# Shaping an antibody against a plasmid stabilization protein

Our target is a plasmid stabilization system protein from Planctomycetaceae. The site centres on its N-terminal strand and takes in two helices, a neighbouring strand and the C-terminal tail.

Here is the target: MARIILTAAAKNDLATIWSYIANDNPTAADKLLAQIDATFDLIRKSSDIGFSVENISPGLRCKPVKRNYLIFYKVSDSDIYIVHVLHAARDYERLFPS

And here is our starting antibody Fv: VH: QVQLVQSGAEVKKPGSSVKVSCKASGGSSKIRPVSWVRQAPGQGLEWMGWIDTIANATNYAQKFQGRVIITADESSNTAYMELNSLKSEDTAVYYCAKLDESLIEDSDYYYDTILSIWGQGTMVTVSS VL: DIVLTQTPLSLPVSLGDQASISCRSSQSLKDFLGYNDLHWYLQKPGQSPKLLIYKASNRFSGVPDRFSGSGSGTDFTLKISRVEAEDLGVYFCSQDGLHSPITFGAGTKLELK

Co-folded model of the target and the binder:
């Protein structure tokens, strides 16, 4: 069964998201992280459910989550690397190597 | 089996800079992400920062913000840590460390900040 | 930052003794995935640290079964059922949880009486 490897950068993204929302509403922050976790599980069960974004970075895939968040991930040797978790409104393309 | 091989010991004067290299070799693992951890003589371990070249991101411990620069060269599979404005308190062994995912078997989820492989350490001595 | 407090700081033993080392965290280390983000390392004299236990209770590859980790939330324990000479050194707990940069405990020196 595939494993989820949460990268240091994606871990930092999740901390930022939680802190931003939890300042006003800790329950909503926890709920969003639970939705992200559920989406990680979906990706683990079928890694091709996200759409390919090769134009951003080789091998990169993207799976949207509620509240306009995007999970960016790569698949390597049956493992799934969560590379970033970002809000859709961000200029996220500049975060990836060209 | 992946190994992390670091550059040799350095003796530096206060106010100068040091740049330590860390090359991943053997096995299929890449130099990403990598953390840097230091240990002053007779002291505990202190995390300095990490670089993740897949995510194009760095993160530095607040204590070192503005003095440390961590970089990587994927083509040579080598990470670098540069520490500027050296003080005598910066005398320490500097380690690079990372996760080798092939050696972790029992869970569906991991942070890649688990430090399962460590370099041999680089002694940096700062003295006048 | 999350502070990890190890007790004892020095643990004199005889070979064959059981040893127990405690690590207490200033905040819960249980992450949103339900795992405890606490790890144990051994540093033998003149060597780099080596991972022993990850995620509180999982032995790393090649670690003898006389080592076991337990605990949840804020309280964690490393146990050695029968101390051998190669187990002597300094033991560190470490956390890589979501809400803090990586931090280490001060260390516990396991040494002969």
């Amino acid at each position: 069964m595939a494993r989820i490897i949460l990268t240091a950068a994606a871990k930092n993204d999740l901390a930022t998201i939680w802190s931003y929302i939890a300042n006003d509403n800790p329950t909503a922050a926890d709920k969003l992280l639970a939705q992200i976790d559920a989406t990680f599980d979906l990706i683990r069960k079928s890694s091709d459910i996200g759409f390919s974004v090769e134009n951003i970075s080789p091998g990169l895939r993207c799976k949207p989550v509620k509240r306009n968040y995007l999970i960016f991930y790569k698949v390597s040797d049956s493992d799934i690397y969560i590379v970033h978790v970002l809000h859709a409104a961000r200029d996220y393309e500049r975060l990836f190597p060209s | 089996q992946v190994q992390l091989v670091q550059s040799g010991a350095e003796v530096k004067k206060p106010g100068s800079s040091v740049k330590v290299s860390c090359k991943a070799s053997g096995g299929s693992s890449k130099i990403r992400p990598v953390s840097w951890v230091r240990q002053a003589p007779g002291q505990g371990l202190e995390w300095m920062g990490w670089i993740d070249t897949i995510a194009n991101a760095t993160n530095y411990a607040q204590k070192f913000q503005g003095r440390v620069i961590i970089t990587a060269d994927e083509s040579s599979n080598t990470a670098y840590m540069e520490l500027n404005s050296l003080k005598s308190e910066d005398t320490a062994v500097y380690y690079c460390a990372k996760l080798d995912e092939s050696l972790i078997e029992d869970s569906d989820y991991y942070y890649d900040t688990i430090l399962s492989i460590w370099g041999q350490g680089t002694m940096v001595t700062v003295s006048s | 930052d999350i502070v990890l407090t190890q007790t004892p700081l020095s643990l004199p033993v005889s070979l064959g003794d059981q040893a127990s080392i405690s690590c207490r965290s200033s905040q819960s280390l249980k992450d949103f995935l339900g795992y405890n983000d606490l790890h144990w390392y051994l540093q033998k004299p003149g060597q780099s640290p080596k991972l022993l236990i990850y995620k509180a209770s999982n032995r790393f590859s090649g670690v003898p079964d006389r080592f076991s980790g337990s605990g949840s939330g804020t309280d964690f324990t490393l146990k050695i059922s029968r101390v051998e000479a190669e187990d002597l050194g300094v033991y560190f707990c470490s956390q890589d949880g979501l809400h803090s940069p990586i931090t280490f405990g001060a260390g516990t020196k396991l040494e002969l009486k």

Every structure and outcome we discuss is computed, with no experiment behind it. Binder residues carry H: or L: for the heavy or light chain, and target residues have no prefix. Numbering is sequential along each chain.

At the outset, CDR-H3 pairs backbone to backbone with I4 and L6, CDR-H2 reaches V83 and H84, and the light chain faces the helices. We compare each variant with the parent sequence, meaning the best design so far.

## H:E101Q/H:D112K

This pair is predicted to destabilize the complex severely. In the parent sequence, these CDR-H3 acids hydrogen-bond to Y81 and the A8 backbone, respectively. The variant cannot be placed reliably, so we can neither describe new contacts nor blame one mutation.

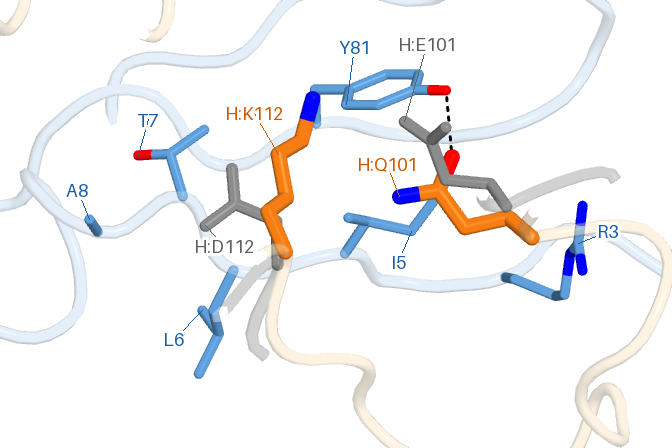
H:E101Q/H:D112K near R3, L6, A8 and Y81, with old side chains gray, new ones orange and target residues blue. Here and below, any dashes link polar atoms that lie close in one sampled model; the text counts only contacts that most of the models share.

## H:N56K

Lysine at this CDR-H2 position leaves predicted stability about the same. It still touches P97 but gives up asparagine's hydrogen bond to the L95 backbone, while H:R32 gains contact with Y81. The changes may offset each other, and we keep asparagine.

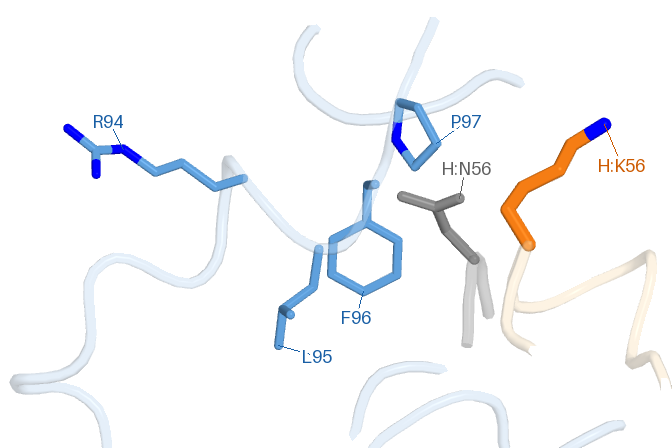
H:N56K beside target L95 and P97.

## L:D96F

Phenylalanine in CDR-L3 is predicted to destabilize the complex. The backbone hydrogen bond to K11 survives, the ring meets A8, and L:D37 gains a salt bridge to K11. But CDR-H2 loses contacts with A9 and H84, which may outweigh those gains.

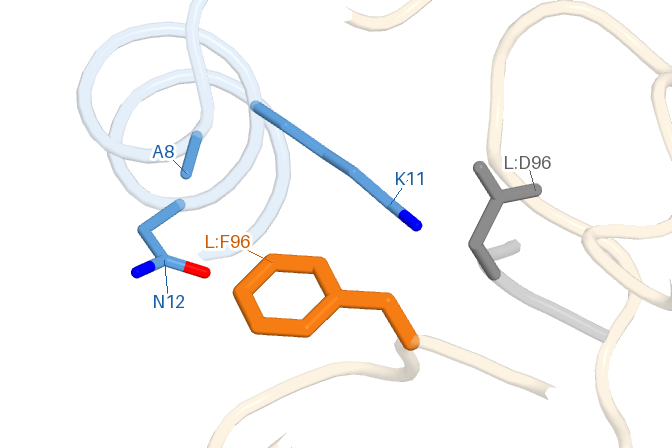
L:D96F with target A8, K11 and N12.

## H:N56S/H:E101F

Together, these mutations yield a predicted loss of stability. Serine keeps P97 but drops the bond to L95. Phenylalanine lies against R3 and I5 but cannot replace glutamate's hydrogen bond to Y81. H:A55 also leaves H84, and either mutation could be responsible.

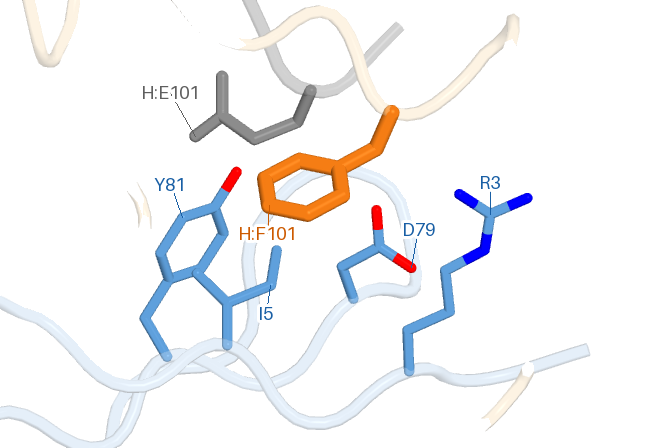
H:E101F among target R3, I5 and Y81.

## H:D112V

Valine here is expected to destabilize the complex. It preserves the backbone pairing with L6 and adds contact with Y81, but loses aspartate's hydrogen bond to A8. CDR-H2 also sheds contacts with A9, V83 and H84, so the new packing seems insufficient compensation.

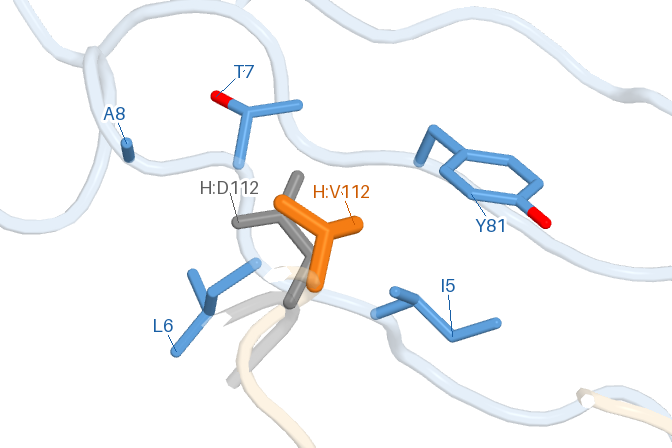
H:D112V alongside target L6, T7, A8 and Y81.

## H:A55Q/H:Y109N

The prediction for this pair is strong destabilization. In CDR-H2, alanine sits against V83 and H84, whereas the larger glutamine meets P97 instead. In CDR-H3, asparagine keeps I4 and hydrogen-bonds to R44, but loses tyrosine's contact with F40. Both changes plausibly cost nonpolar packing.

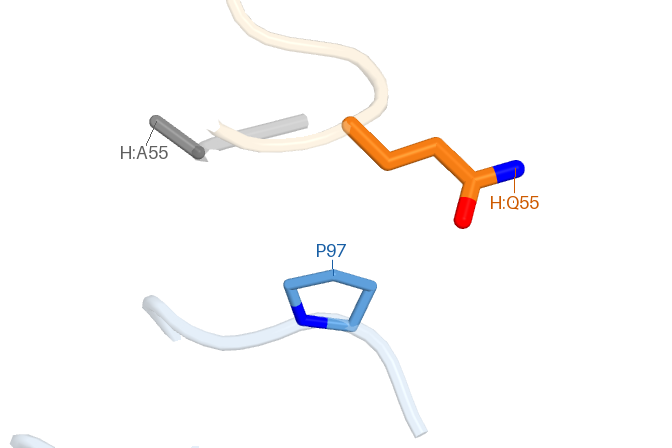
H:A55Q near target P97, with the old binder laid onto the new pose.

## H:Y109G/H:Y111R

Replacing these two CDR-H3 tyrosines is predicted to destabilize the complex greatly. In the parent sequence, the first covers I4 and F40, and the second L6 and K11. No trustworthy pose emerges for the variant, so lost aromatic packing is only a likely explanation.

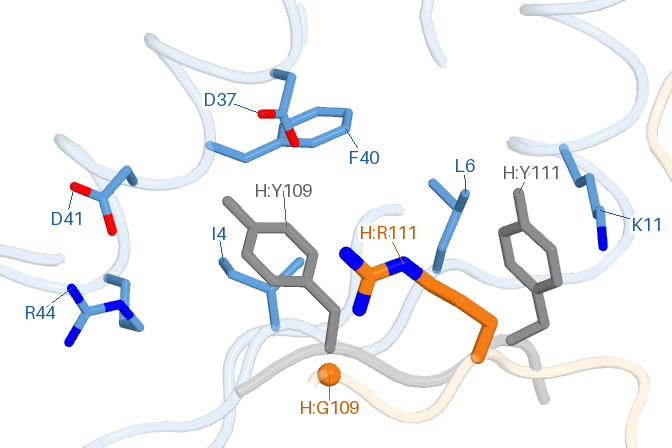
H:Y109G/H:Y111R with target I4, L6, K11 and F40.

## H:I104G/L:D96L

Predicted stability falls sharply with this combination. Both original residues bond through their backbones, to R3 and K11 respectively. Glycine might make CDR-H3 too flexible, but the variant's placement is uncertain and leucine may contribute too.

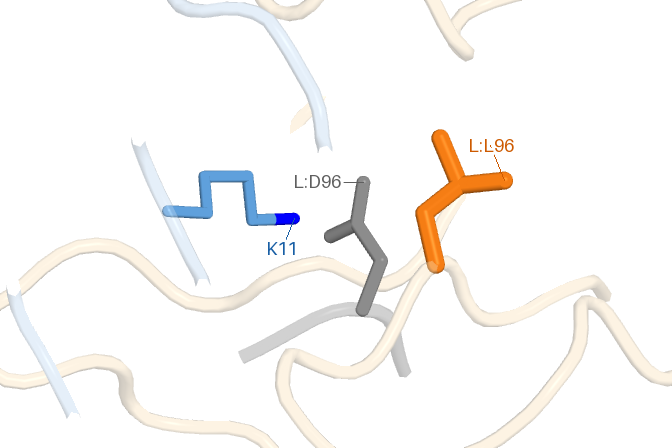
L:D96L beside target K11.

## H:I104F

Phenylalanine at the same CDR-H3 position is predicted to stabilize the complex. Before and after, we see only the backbone hydrogen bond to R3, so the contacts do not explain the gain. Perhaps the ring steadies the loop. This variant becomes the parent sequence.

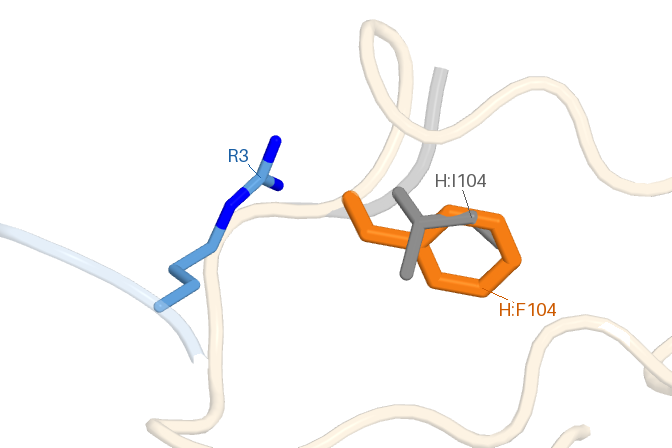
H:I104F beside target R3.

## H:L99Y

This CDR-H3 mutation is predicted to destabilize the complex. Leucine only grazes I5, while tyrosine rests against it. However, H:A55 loses its packing with H84 and H:T113 its hydrogen bond to K11, suggesting that the extra bulk shifts the fit. Leucine stays.

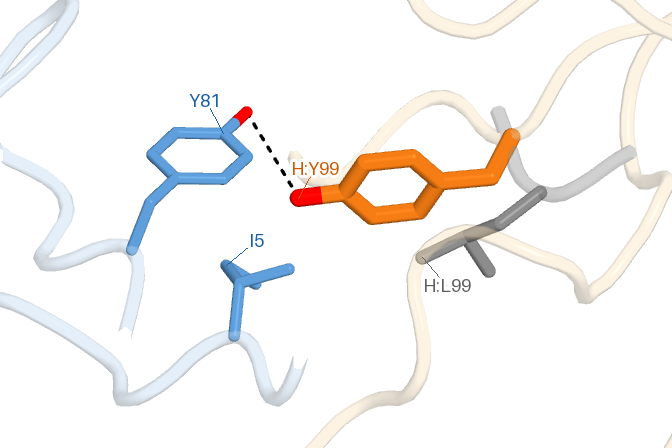
H:L99Y near target I5 and Y81.

## H:Y110F/H:D112M

These mutations together are predicted to stabilize the complex. Phenylalanine preserves tyrosine's packing and strand pairing. Methionine gives up the bond to A8 but spreads across I5, L6, T7 and Y81. Elsewhere, H:D52 gains a hydrogen bond to T7, while H:Y109 loses D37 and F40.

Recall that valine also lost the A8 bond. A longer, flexible side chain may repay that loss more fully, although nothing here isolates methionine's share. Both mutations enter the parent sequence.

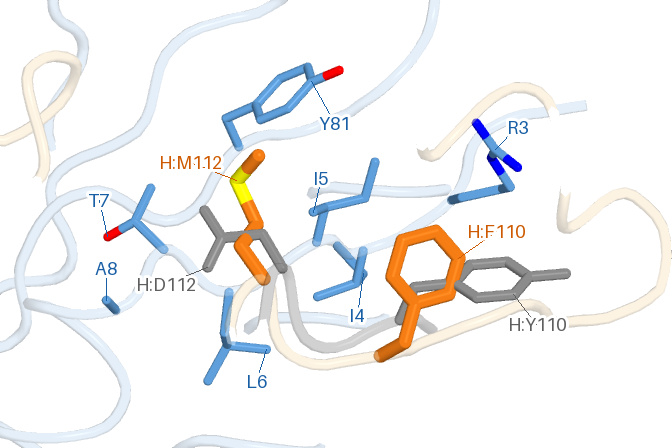
H:Y110F/H:D112M along target R3 through A8, with Y81.

## L:H99Y

Tyrosine at this CDR-L3 position makes little difference to predicted stability. Either ring lies against W18. The salt bridge from H:D108 to R44 disappears at no evident cost, and we retain histidine.

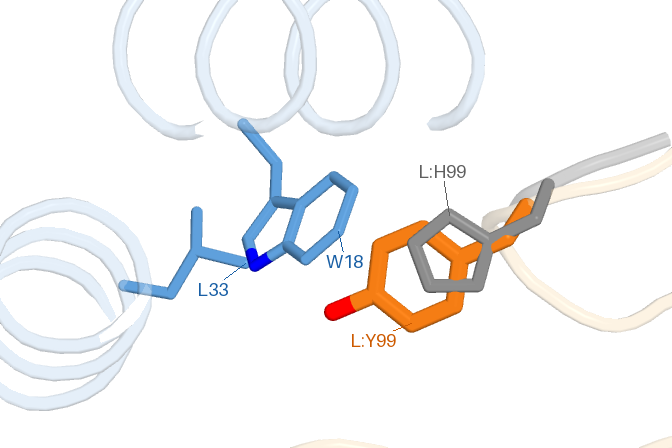
L:H99Y with target W18 and L33.

## H:D108E

Lengthening this CDR-H3 acid is predicted to be roughly neutral. The backbone pairing with I4 persists while the R44 salt bridge goes, again suggesting that this bridge matters little. Aspartate stays.

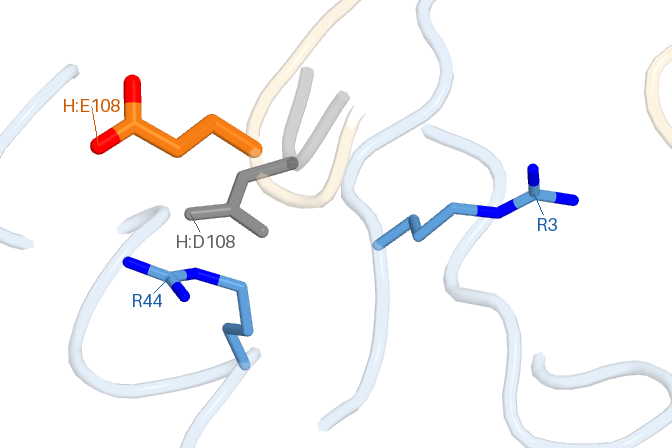
H:D108E near target R3 and R44.

## L:G97I

Isoleucine in CDR-L3 is predicted to destabilize the complex substantially. Like glycine, it hardly reaches K11. Some contacts form elsewhere, but the heavy chain loses others with T7, A9 and Y81. A branched side chain may disturb a loop shape that glycine allows.

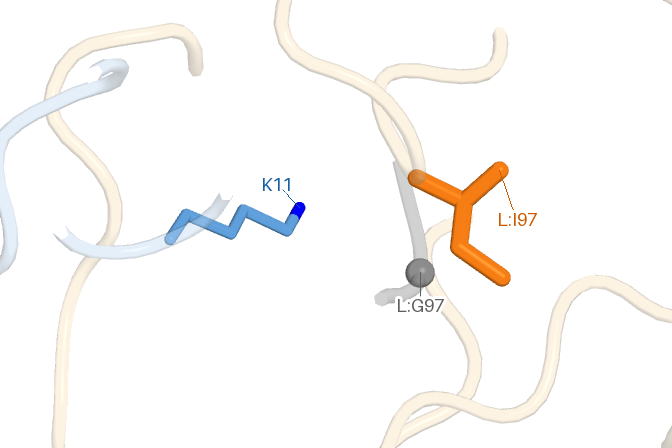
L:G97I beside target K11.

## L:L33R

With arginine in CDR-L1, the complex is predicted to gain stability. Leucine simply rests against D37. Arginine keeps that contact, hydrogen-bonds to its backbone, and forms salt bridges with D37 and D41. Matching this acidic patch apparently outweighs the nearby positive charge of R44. We carry arginine forward.

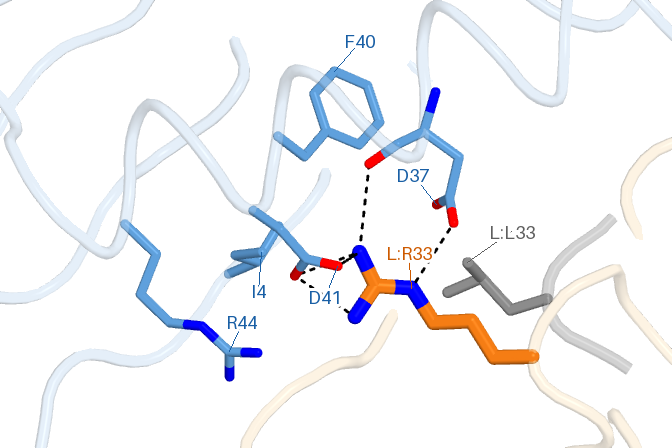
L:L33R with target D37, D41 and R44.

## L:R33Y

Exchanging that arginine for tyrosine is predicted to destabilize the complex heavily. Tyrosine instead contacts target L33 and hydrogen-bonds to its backbone. The salt bridges to D37 and D41 vanish, as do H:D108's bonds to R44. This supports a preference for positive charge here, and arginine remains.

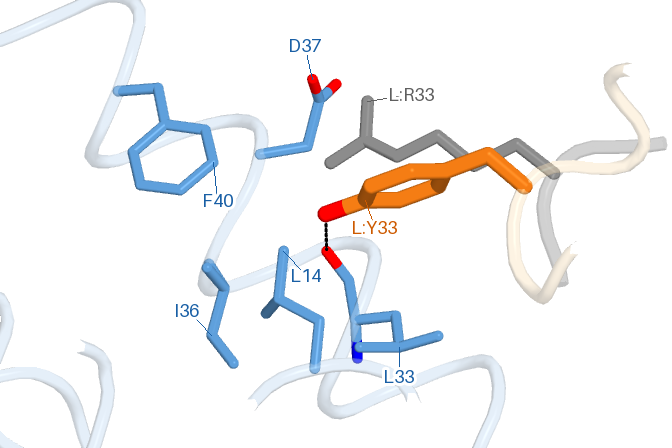
L:R33Y near target L33 and D37, with the old binder laid onto the new pose.

## H:I104F/H:Y110F/H:D112M/L:L33R

Our best design combines these four mutations, and its complex is predicted to be far more stable than the starting one.

Here is its sequence: VH: QVQLVQSGAEVKKPGSSVKVSCKASGGSSKIRPVSWVRQAPGQGLEWMGWIDTIANATNYAQKFQGRVIITADESSNTAYMELNSLKSEDTAVYYCAKLDESLFEDSDYFYMTILSIWGQGTMVTVSS VL: DIVLTQTPLSLPVSLGDQASISCRSSQSLKDFRGYNDLHWYLQKPGQSPKLLIYKASNRFSGVPDRFSGSGSGTDFTLKISRVEAEDLGVYFCSQDGLHSPITFGAGTKLELK

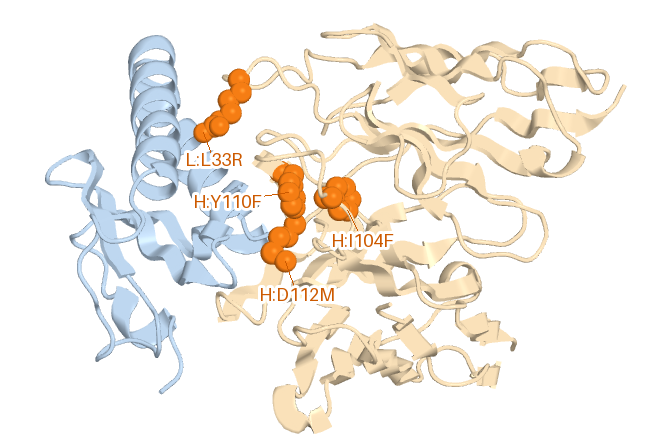
The whole final complex, with the target pale blue, the binder pale orange and the mutated side chains as orange spheres.

So what does this target want? The predictions favor a CDR-H3 that pairs with I4 and L6 through the backbones of H:D108, H:F110 and H:M112. Around that pairing they favor aromatic side chains at H:F104 and from H:Y109 through H:Y111, and a long nonpolar one at H:M112, although only H:F104 is supported by a single mutation. At the edges, they favor positive charge at L:R33 facing D37 and D41, and accept histidine or tyrosine against W18.

They argue against extra bulk at L:G97 and H:L99, a large nonpolar residue at L:D96, valine in place of H:D112, and tyrosine in place of L:R33. Paired mutations also suggest keeping H:A55 small and H:E101 acidic. Throughout, a new local contact is worth weighing against what the modelled interface loses elsewhere.